Student: The target is a JAB domain-containing protein from Pseudomonadota.

Target sequence: MPAPSELRMPRRLWDGLIAQLHARTGGETHESGAFLLGQMTEHGRRVTDVLYFDDLHPEVHARGVVDLPAAAFRRLWAIVRERGVQVVGDVHVHPYSARQSRIDRQNPLIAARGHVAIILPNFARPRIRRWSVGVYVYEGDHQWQAVGGCGRRFLVMEDDHE

Starting minibinder: DEETEDKALKAAIQIYFIYVFNGISEEEFEKLLREWMRKNLDSSVSEEEIDKLIKKFVKEFFE

Predicted starting complex, target first:
């Protein structure tokens, strides 16, 4: 695996992701989340699309945690194969803190070294600032590297114009 | 049964993502999945059923 350098996406994709994740919280009654789809590049990870958990499995948060059954993973696999993309990360919201919980650390949705998990605070309520977002890279064996925070350039937004 | 196959399928997909991301071999995929099945499936599931499931998933994912 190349050294982790970035996770990059268009700004409009990021803005839409935030709005959708907030909208999918049931009026802030449950968390929401999405897989980040794209490709590995020489610079890191390039996100080109997202796939929301509740579009894969409407009852994903019925038990208060992310619960994706085999059928949802089969659907995810079919989509990524058909589109020729990879799952390069996931994102979910927390009611308050952007810190990874013990449960989050112990239960990676994708247990692959280099996979990125992003946590949005405050149910993804606007306005999310880049430094308020938790960003973690999986290292295997339930270990994660925190790479977000103020001053870090891991999470990169691309502008559409000059 | 159907429940057993679903558990195994979910694990197989998760291990397959490790293959794609980390470049593990098809042989290592089979090894990891077999180890998972022996540990996590009901003890009544035979080695023959495990072999059948592994063949099915390898065919689906690699062929």
């Amino acid at each position: 695996m190349p050294a982790p350098s970035e996770l990059r996406m268009p700004r409009r994709l990021w803005d839409g992701l935030i709005a959708q994740l907030h909208a999918r919280t049931g009026g802030e009654t449950h968390e929401s989340g999405a897989f980040l789809l794209g490709q590995m590049t020489e610079h890191g990870r390039r996100v080109t699309d997202v796939l929301y958990f509740d579009d894969l499995h409407p009852e994903v948060h019925a038990r208060g945690v992310v619960d994706l059954p085999a059928a949802a993973f089969r659907r995810l696999w079919a989509i990524v194969r058909e589109r020729g993309v990879q799952v390069v990360g996931d994102v979910h919201v927390h009611p308050y803190s952007a810190r990874q919980s013990r449960i989050d650390r112990q239960n990676p949705l994708i247990a692959a070294r280099g996979h990125v998990a992003i946590i949005l605070p405050n149910f993804a309520r606007p306005r999310i600032r880049r430094w308020s977002v938790g960003v973690y890279v999986y290292e295997g064996d339930h270990q994660w590297q925190a790479v977000g925070g103020c001053g870090r350039r891991f999470l990169v937004m691309e502008d559409d114009h000059e | 049964d159907e429940e057993t196959e679903d558990k195994a399928l979910k694990a197989a997909i998760q291990i397959y993502f490790i293959y794609v991301f980390n470049g593990i071999s098809e042989e290592e995929f089979e090894k990891l999945l077999r180890e998972w099945m022996r540990k996590n499936l009901d003890s009544s599931v035979s080695e023959e059923e495990i072999d059948k499931l592994i063949k099915k998933f390898v065919k689906e994912f690699f062929e």

Tutor: Every structure and binding outcome here is a prediction, with no experimental measurement behind it.

Student: Binder Phe61, in helix 3, rests against target Trp77. How would you characterise the impact of F61Y on the bound state?

Tutor: The bound state is predicted to be destabilised, so the starting design remains the current lead. The mutant has no reliable placement on the target. Perhaps the added hydroxyl is costly to bury.

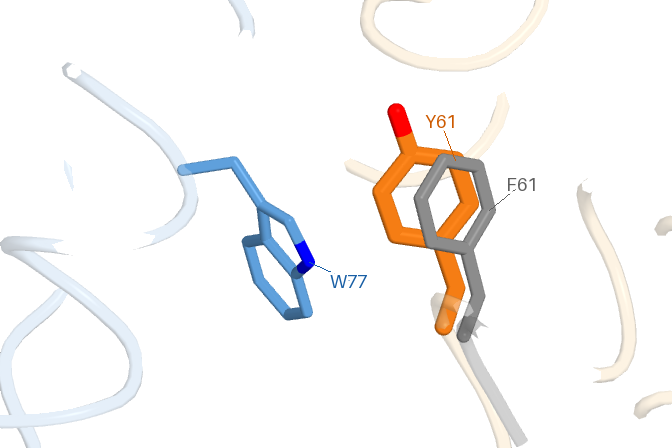
F61Y beside target Trp77, with the old side chain in gray, the new one in orange and the target in blue. Each close-up shows one of several predicted models, with close polar atoms joined by dashes; a bond that most other predictions lack is treated as absent in the text.

Student: Binder Leu9, in helix 1, touches target Arg74. Is binding enhanced by L9F?

Tutor: Yes, predicted binding is greatly enhanced, and this mutant becomes the current lead. Phe9 reaches target Phe73 as well as Arg74. Binder Glu5 and Asp6 gain salt bridges to that arginine, and binder Gln14 gains a hydrogen bond to the target's Ala111 backbone, though some packing elsewhere is lost. The larger ring probably fits the target helix better and settles its neighbours into place.

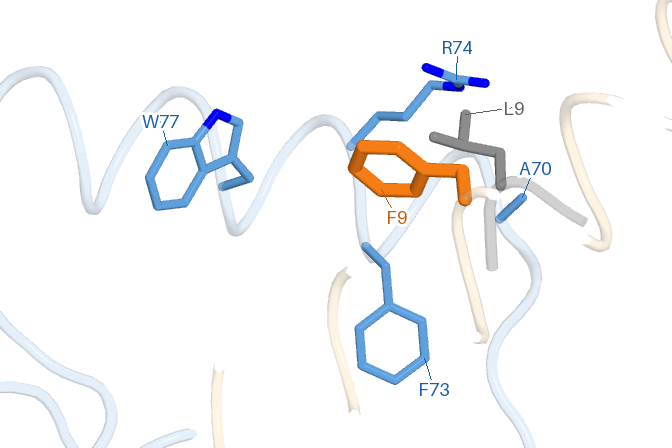
L9F with target Ala70, Phe73, Arg74 and Trp77.

Student: Binder Ile18 contacts Ala112 in a target loop. Which better describes I18F: a stronger binder than the current lead, or a weaker one?

Tutor: A weaker one, as modelled. Phe18 still meets Ala112, but binder Phe21 no longer does. The ring finds no new partner and may crowd its neighbour.

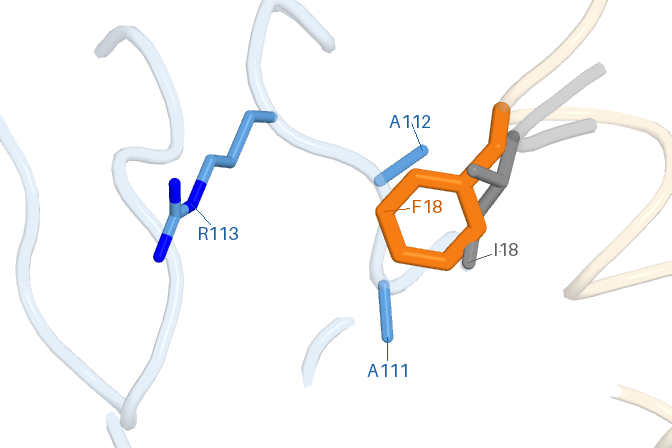
I18F with target Ala111, Ala112 and Arg113.

Student: Binder Glu60 and Phe61 both lie against target Trp77. Glu60 also hydrogen-bonds to it and forms a salt bridge with target Arg81. Can I order E60Q/F61E without worrying about losing binding?

Tutor: No, binding is expected to drop sharply, and no dependable bound arrangement emerges. Neutralising the salt bridge and replacing a ring with a charge could each hurt, but their effects cannot be separated here.

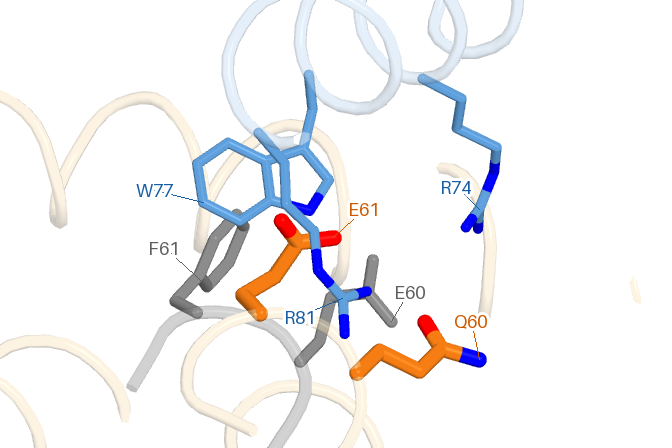
E60Q/F61E laid onto the earlier design's pose, with target Arg74, Trp77 and Arg81.

Student: Binder Phe17 touches target Ile110, while Glu60 holds the target's Trp77 and Arg81. Does F17V/E60L compromise recognition?

Tutor: Yes, predicted recognition is severely compromised, and the mutant's position on the target is uncertain. Valine has less reach than phenylalanine, and leucine cannot make glutamate's polar bonds, so either could be responsible.

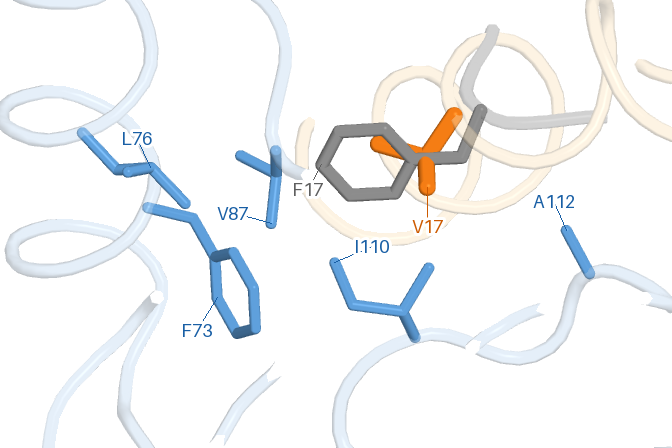
F17V laid onto the earlier design's pose, with target Phe73, Leu76, Val87 and Ile110.

Student: Binder Ile13 meets target Phe73, and binder Phe17 meets target Ile110. Does I13L/F17Y gain or lose affinity compared with the current lead?

Tutor: Neither; computed affinity is about the same, so the pair is not kept. Leu13 retains Phe73. Tyr17 contacts target Gln86, Val87 and Ile110, hydrogen-bonding to Gln86 and the Val87 backbone. Those bonds may only repay the cost of taking polar groups out of water, or the substitutions may offset each other.

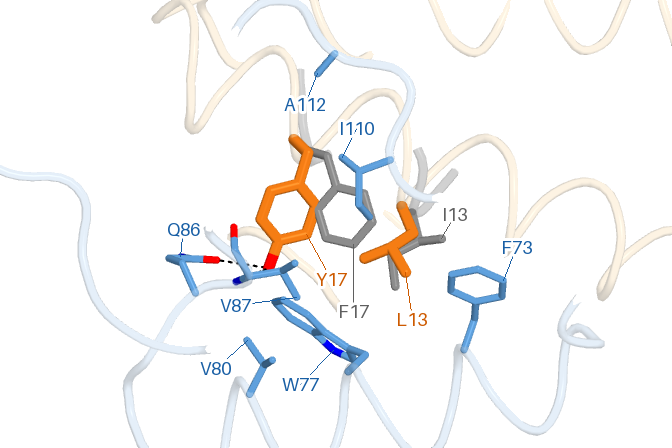
I13L/F17Y with target Phe73, Trp77, Gln86, Val87 and Ile110.

Student: What does F17M, replacing that same ring against target Ile110, do to the bound state?

Tutor: It strongly destabilises the modelled complex. Met17 touches target Val87 and Ile110, but binder Gln14 loses its bond to target Ala111, and binder Phe21 leaves target Ala112. A rigid ring may brace the helix against this loop better than a flexible chain.

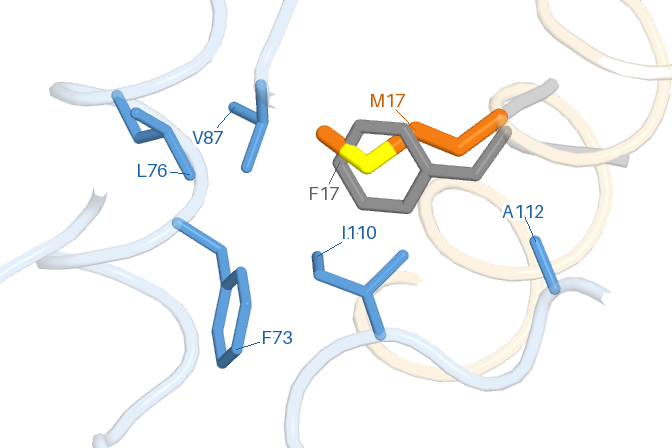
F17M with target Phe73, Leu76, Val87 and Ile110.

Student: Is binding enhanced by I13T, which changes the isoleucine lying against target Phe73?

Tutor: No, it is predicted to be greatly diminished. Thr13 still touches Phe73, but the binder loses the Glu5 salt bridge and the Gln14 bond to target Ala111. Threonine is probably too small and polar for this hydrophobic patch.

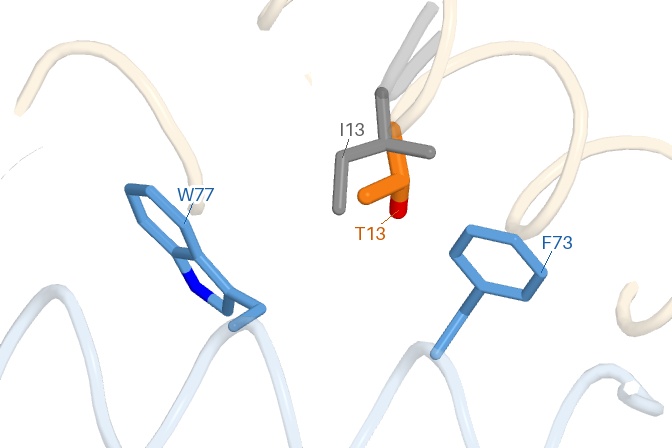
I13T with target Phe73 and Trp77.

Student: F61V replaces the binder ring next to target Trp77. Is this mutant stronger or weaker than the current lead?

Tutor: Much weaker, by prediction. Val61 still touches Trp77, and its backbone bonds to target Arg81. However, binder Glu60 loses Trp77 and binder Phe9 loses target Phe73, suggesting that the full phenyl ring supports the surrounding contacts.

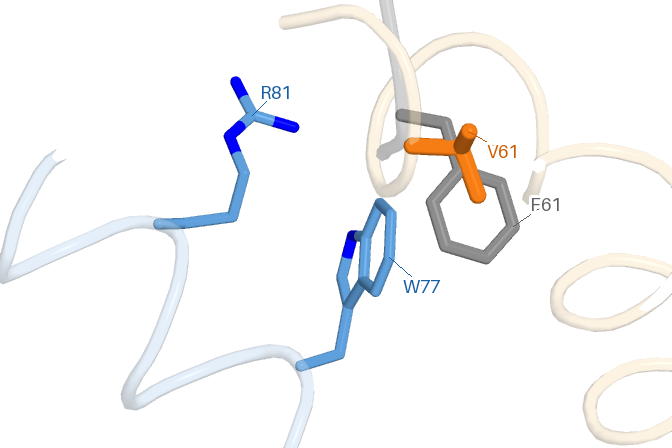
F61V with target Trp77 and Arg81.

Student: Binder Asp6 sits against target Ala70 and pairs with target Arg74. Can I order D6Y without risking binding?

Tutor: No, expect a steep drop. The mutant has no trustworthy docked structure. Tyrosine cannot form the salt bridge, and its bulk may fit poorly here.

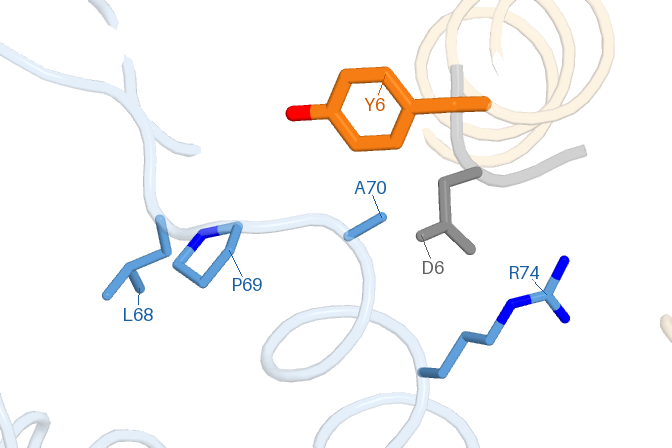
D6Y with target Leu68, Pro69, Ala70 and Arg74.

Student: Binder Phe21 touches target Ala112, and binder Asn22 hydrogen-bonds to the target's Arg113 backbone. Does F21I/N22Q compromise recognition?

Tutor: No, predicted recognition improves, and both substitutions join L9F in the current lead. Ile21 contacts target Ala112, Gly114 and His115, while Gln22 keeps the backbone bond and also lies against Arg113. The end of helix 1 seems to fit the loop more closely, though neither substitution can take sole credit. The gain comes despite losing the binder's Glu5 salt bridge.

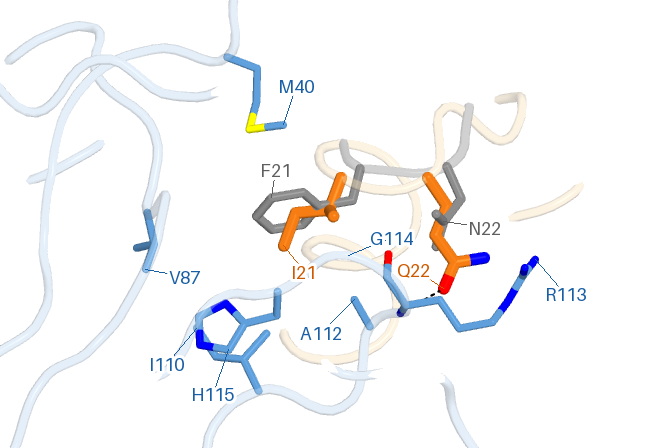
F21I/N22Q with target Ala112, Arg113, Gly114 and His115.

Student: Binder Gln14 now bonds to the target backbone at Leu109 and Ala111, and binder Gln22 at Arg113. Explain whether Q14V/Q22W gains or loses affinity.

Tutor: It loses a great deal of predicted affinity, with no convincing binding mode. Valine's side chain cannot hydrogen-bond, and tryptophan may be too bulky for the loop. Either or both could matter.

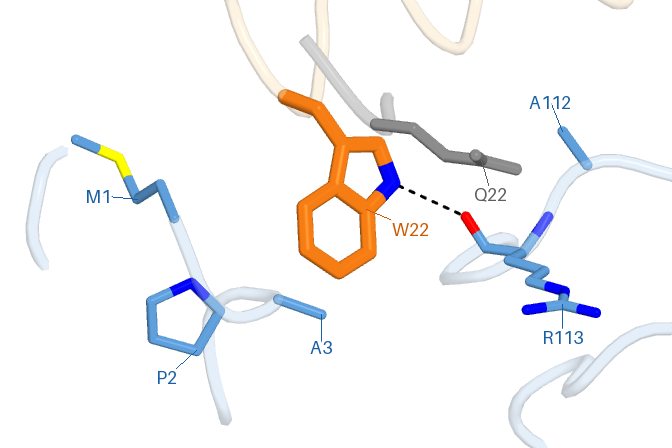
Q22W laid onto the earlier design's pose, with target Met1, Pro2, Ala3, Ala112 and Arg113.

Student: With binder Ile13 on target Phe73 and binder Gln14 holding that backbone, how would you characterise the impact of I13F/Q14D?

Tutor: The computed bound state is heavily destabilised, even though Phe13 spreads across target Phe73, Leu76, Trp77 and Ile110. Asp14 bonds to target Ala111 but not Leu109. Binder Lys10 switches to Leu109 from target Leu68 and Ala70, and binder Ile21 loses target Ala112. This rearrangement may outweigh the added packing.

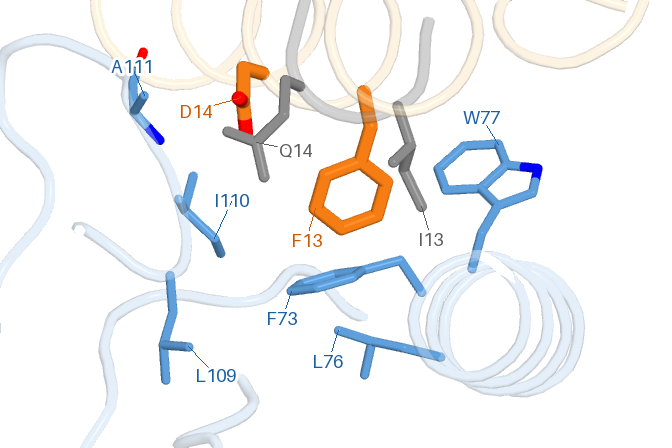
I13F/Q14D with target Phe73, Leu76, Trp77, Leu109, Ile110 and Ala111.

Student: In the current lead, Phe17 contacts target Val87 and Ile110. Is binding enhanced by F17M in this setting?

Tutor: No, modelled binding is again greatly diminished. Met17 keeps both partners, yet binder Gln14 loses its bond to target Ala111 and binder Ile21 loses target Ala112. The repeated pattern supports the idea that the ring steadies its neighbours.

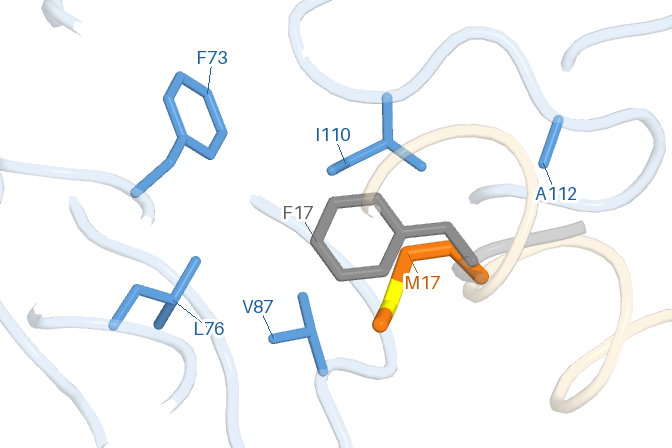
F17M with target Val87, Ile110 and Ala112.

Student: Q14D/I18L changes the glutamine bonded to target Leu109 and Ala111, and the isoleucine on target Ala112. Is it a stronger binder or a weaker one?

Tutor: A weaker one, in the prediction. Leu18 reaches target Arg113 as well as Ala112, but Asp14 lacks the Leu109 bond, and binder Lys10 and Ile21 change contacts as they do in I13F/Q14D. That casts suspicion on the shared aspartate.

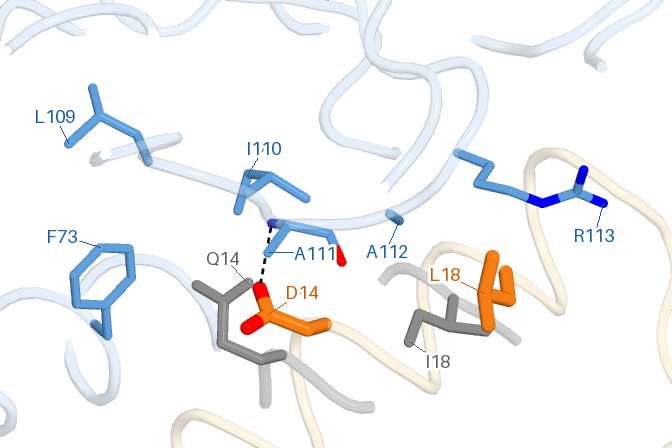
Q14D/I18L with target Leu109, Ala111, Ala112 and Arg113.

Student: Can I safely order Q14D alone, changing only the glutamine that bridges those backbone positions?

Tutor: No, binding is predicted to fall steeply. Asp14 keeps the bond to target Ala111 and loses the one to Leu109, and the changes at binder Lys10 and Ile21 recur. Aspartate is shorter and lacks glutamine's hydrogen-bond donor, so it probably cannot span the loop. The milder loss with Q14D/I18L hints that Leu18 partly compensates.

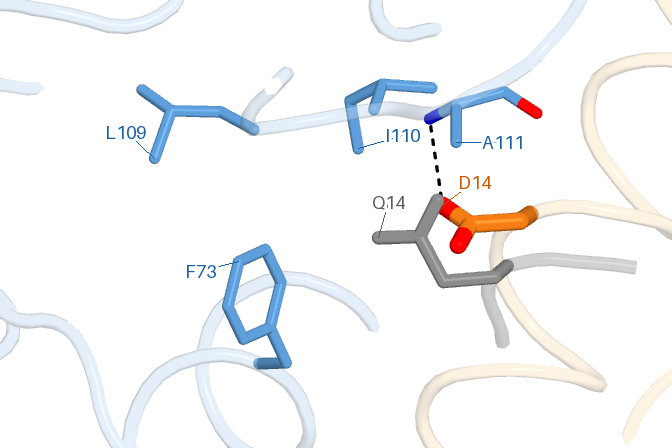
Q14D with target Phe73, Leu109, Ile110 and Ala111.

Student: Q14D/I50K changes that loop-binding glutamine along with binder Ile50, in helix 3, which makes no lasting contact with the target. Does it compromise recognition?

Tutor: Yes, computed recognition is badly compromised. Lys50 finds no consistent target partner either, and the lost contacts match those of Q14D alone. The aspartate seems enough to explain the result, despite a restored salt bridge from binder Glu5 to target Arg74.

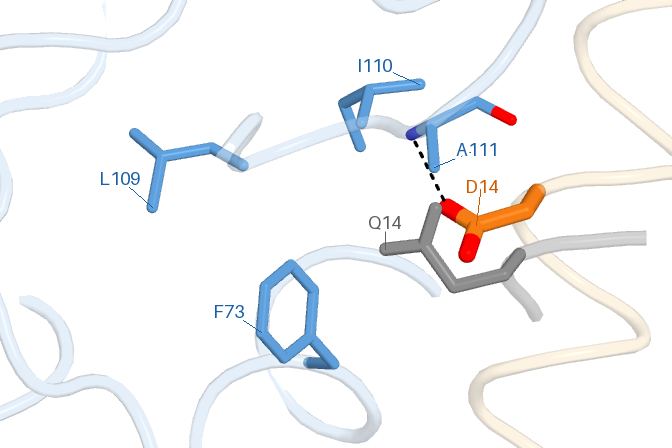
Q14D beside target Leu109, Ile110 and Ala111.

Student: Which design comes out best overall?

Tutor: The one carrying L9F/F21I/N22Q. It is predicted to bind far better than the start, and its interface is modelled with confidence.

Final sequence: DEETEDKAFKAAIQIYFIYVIQGISEEEFEKLLREWMRKNLDSSVSEEEIDKLIKKFVKEFFE

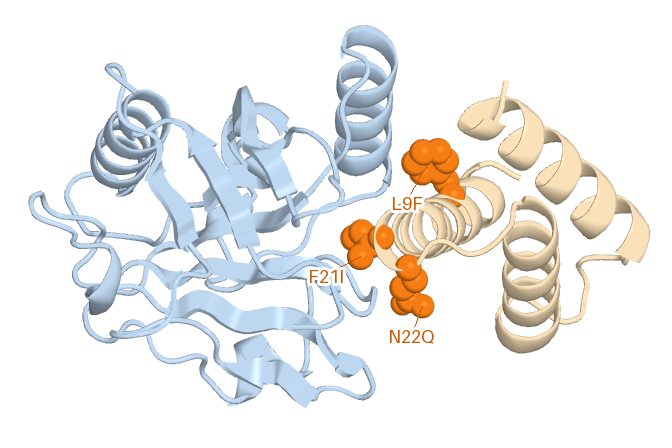
The whole final complex, with the target in pale blue, the binder in pale orange and the L9F/F21I/N22Q side chains as orange spheres.

Student: So what does this target want from a binder?

Tutor: The predictions favour hydrophobic packing along helix 1, flanked by well-placed polar groups. Against the target's Phe73, they favour an aromatic Phe9 and an aliphatic residue such as Ile13. Binder position 17 wants a ring against target Val87 and Ile110: phenylalanine, or tyrosine when paired with Leu13.

Along the target loop from Leu109 to His115, they favour the binder's Gln14, whose long, neutral amide bonds to the backbone, with aliphatic Ile18 and the Ile21 and Gln22 pair. The binder's acidic Asp6 and Glu60 match target Arg74 and Arg81, and its Phe61 covers target Trp77. Binder Lys10, Tyr16 and Val20 also make contact, but no substitution tests them.

The predictions argue against aspartate at binder position 14, methionine at 17, threonine at 13, tyrosine at 6, phenylalanine at 18, and tyrosine or valine at 61. They favour side chains that fit while preserving the key bonds around them, since several mutants keep or add local contacts yet fare worse as their neighbours lose hold.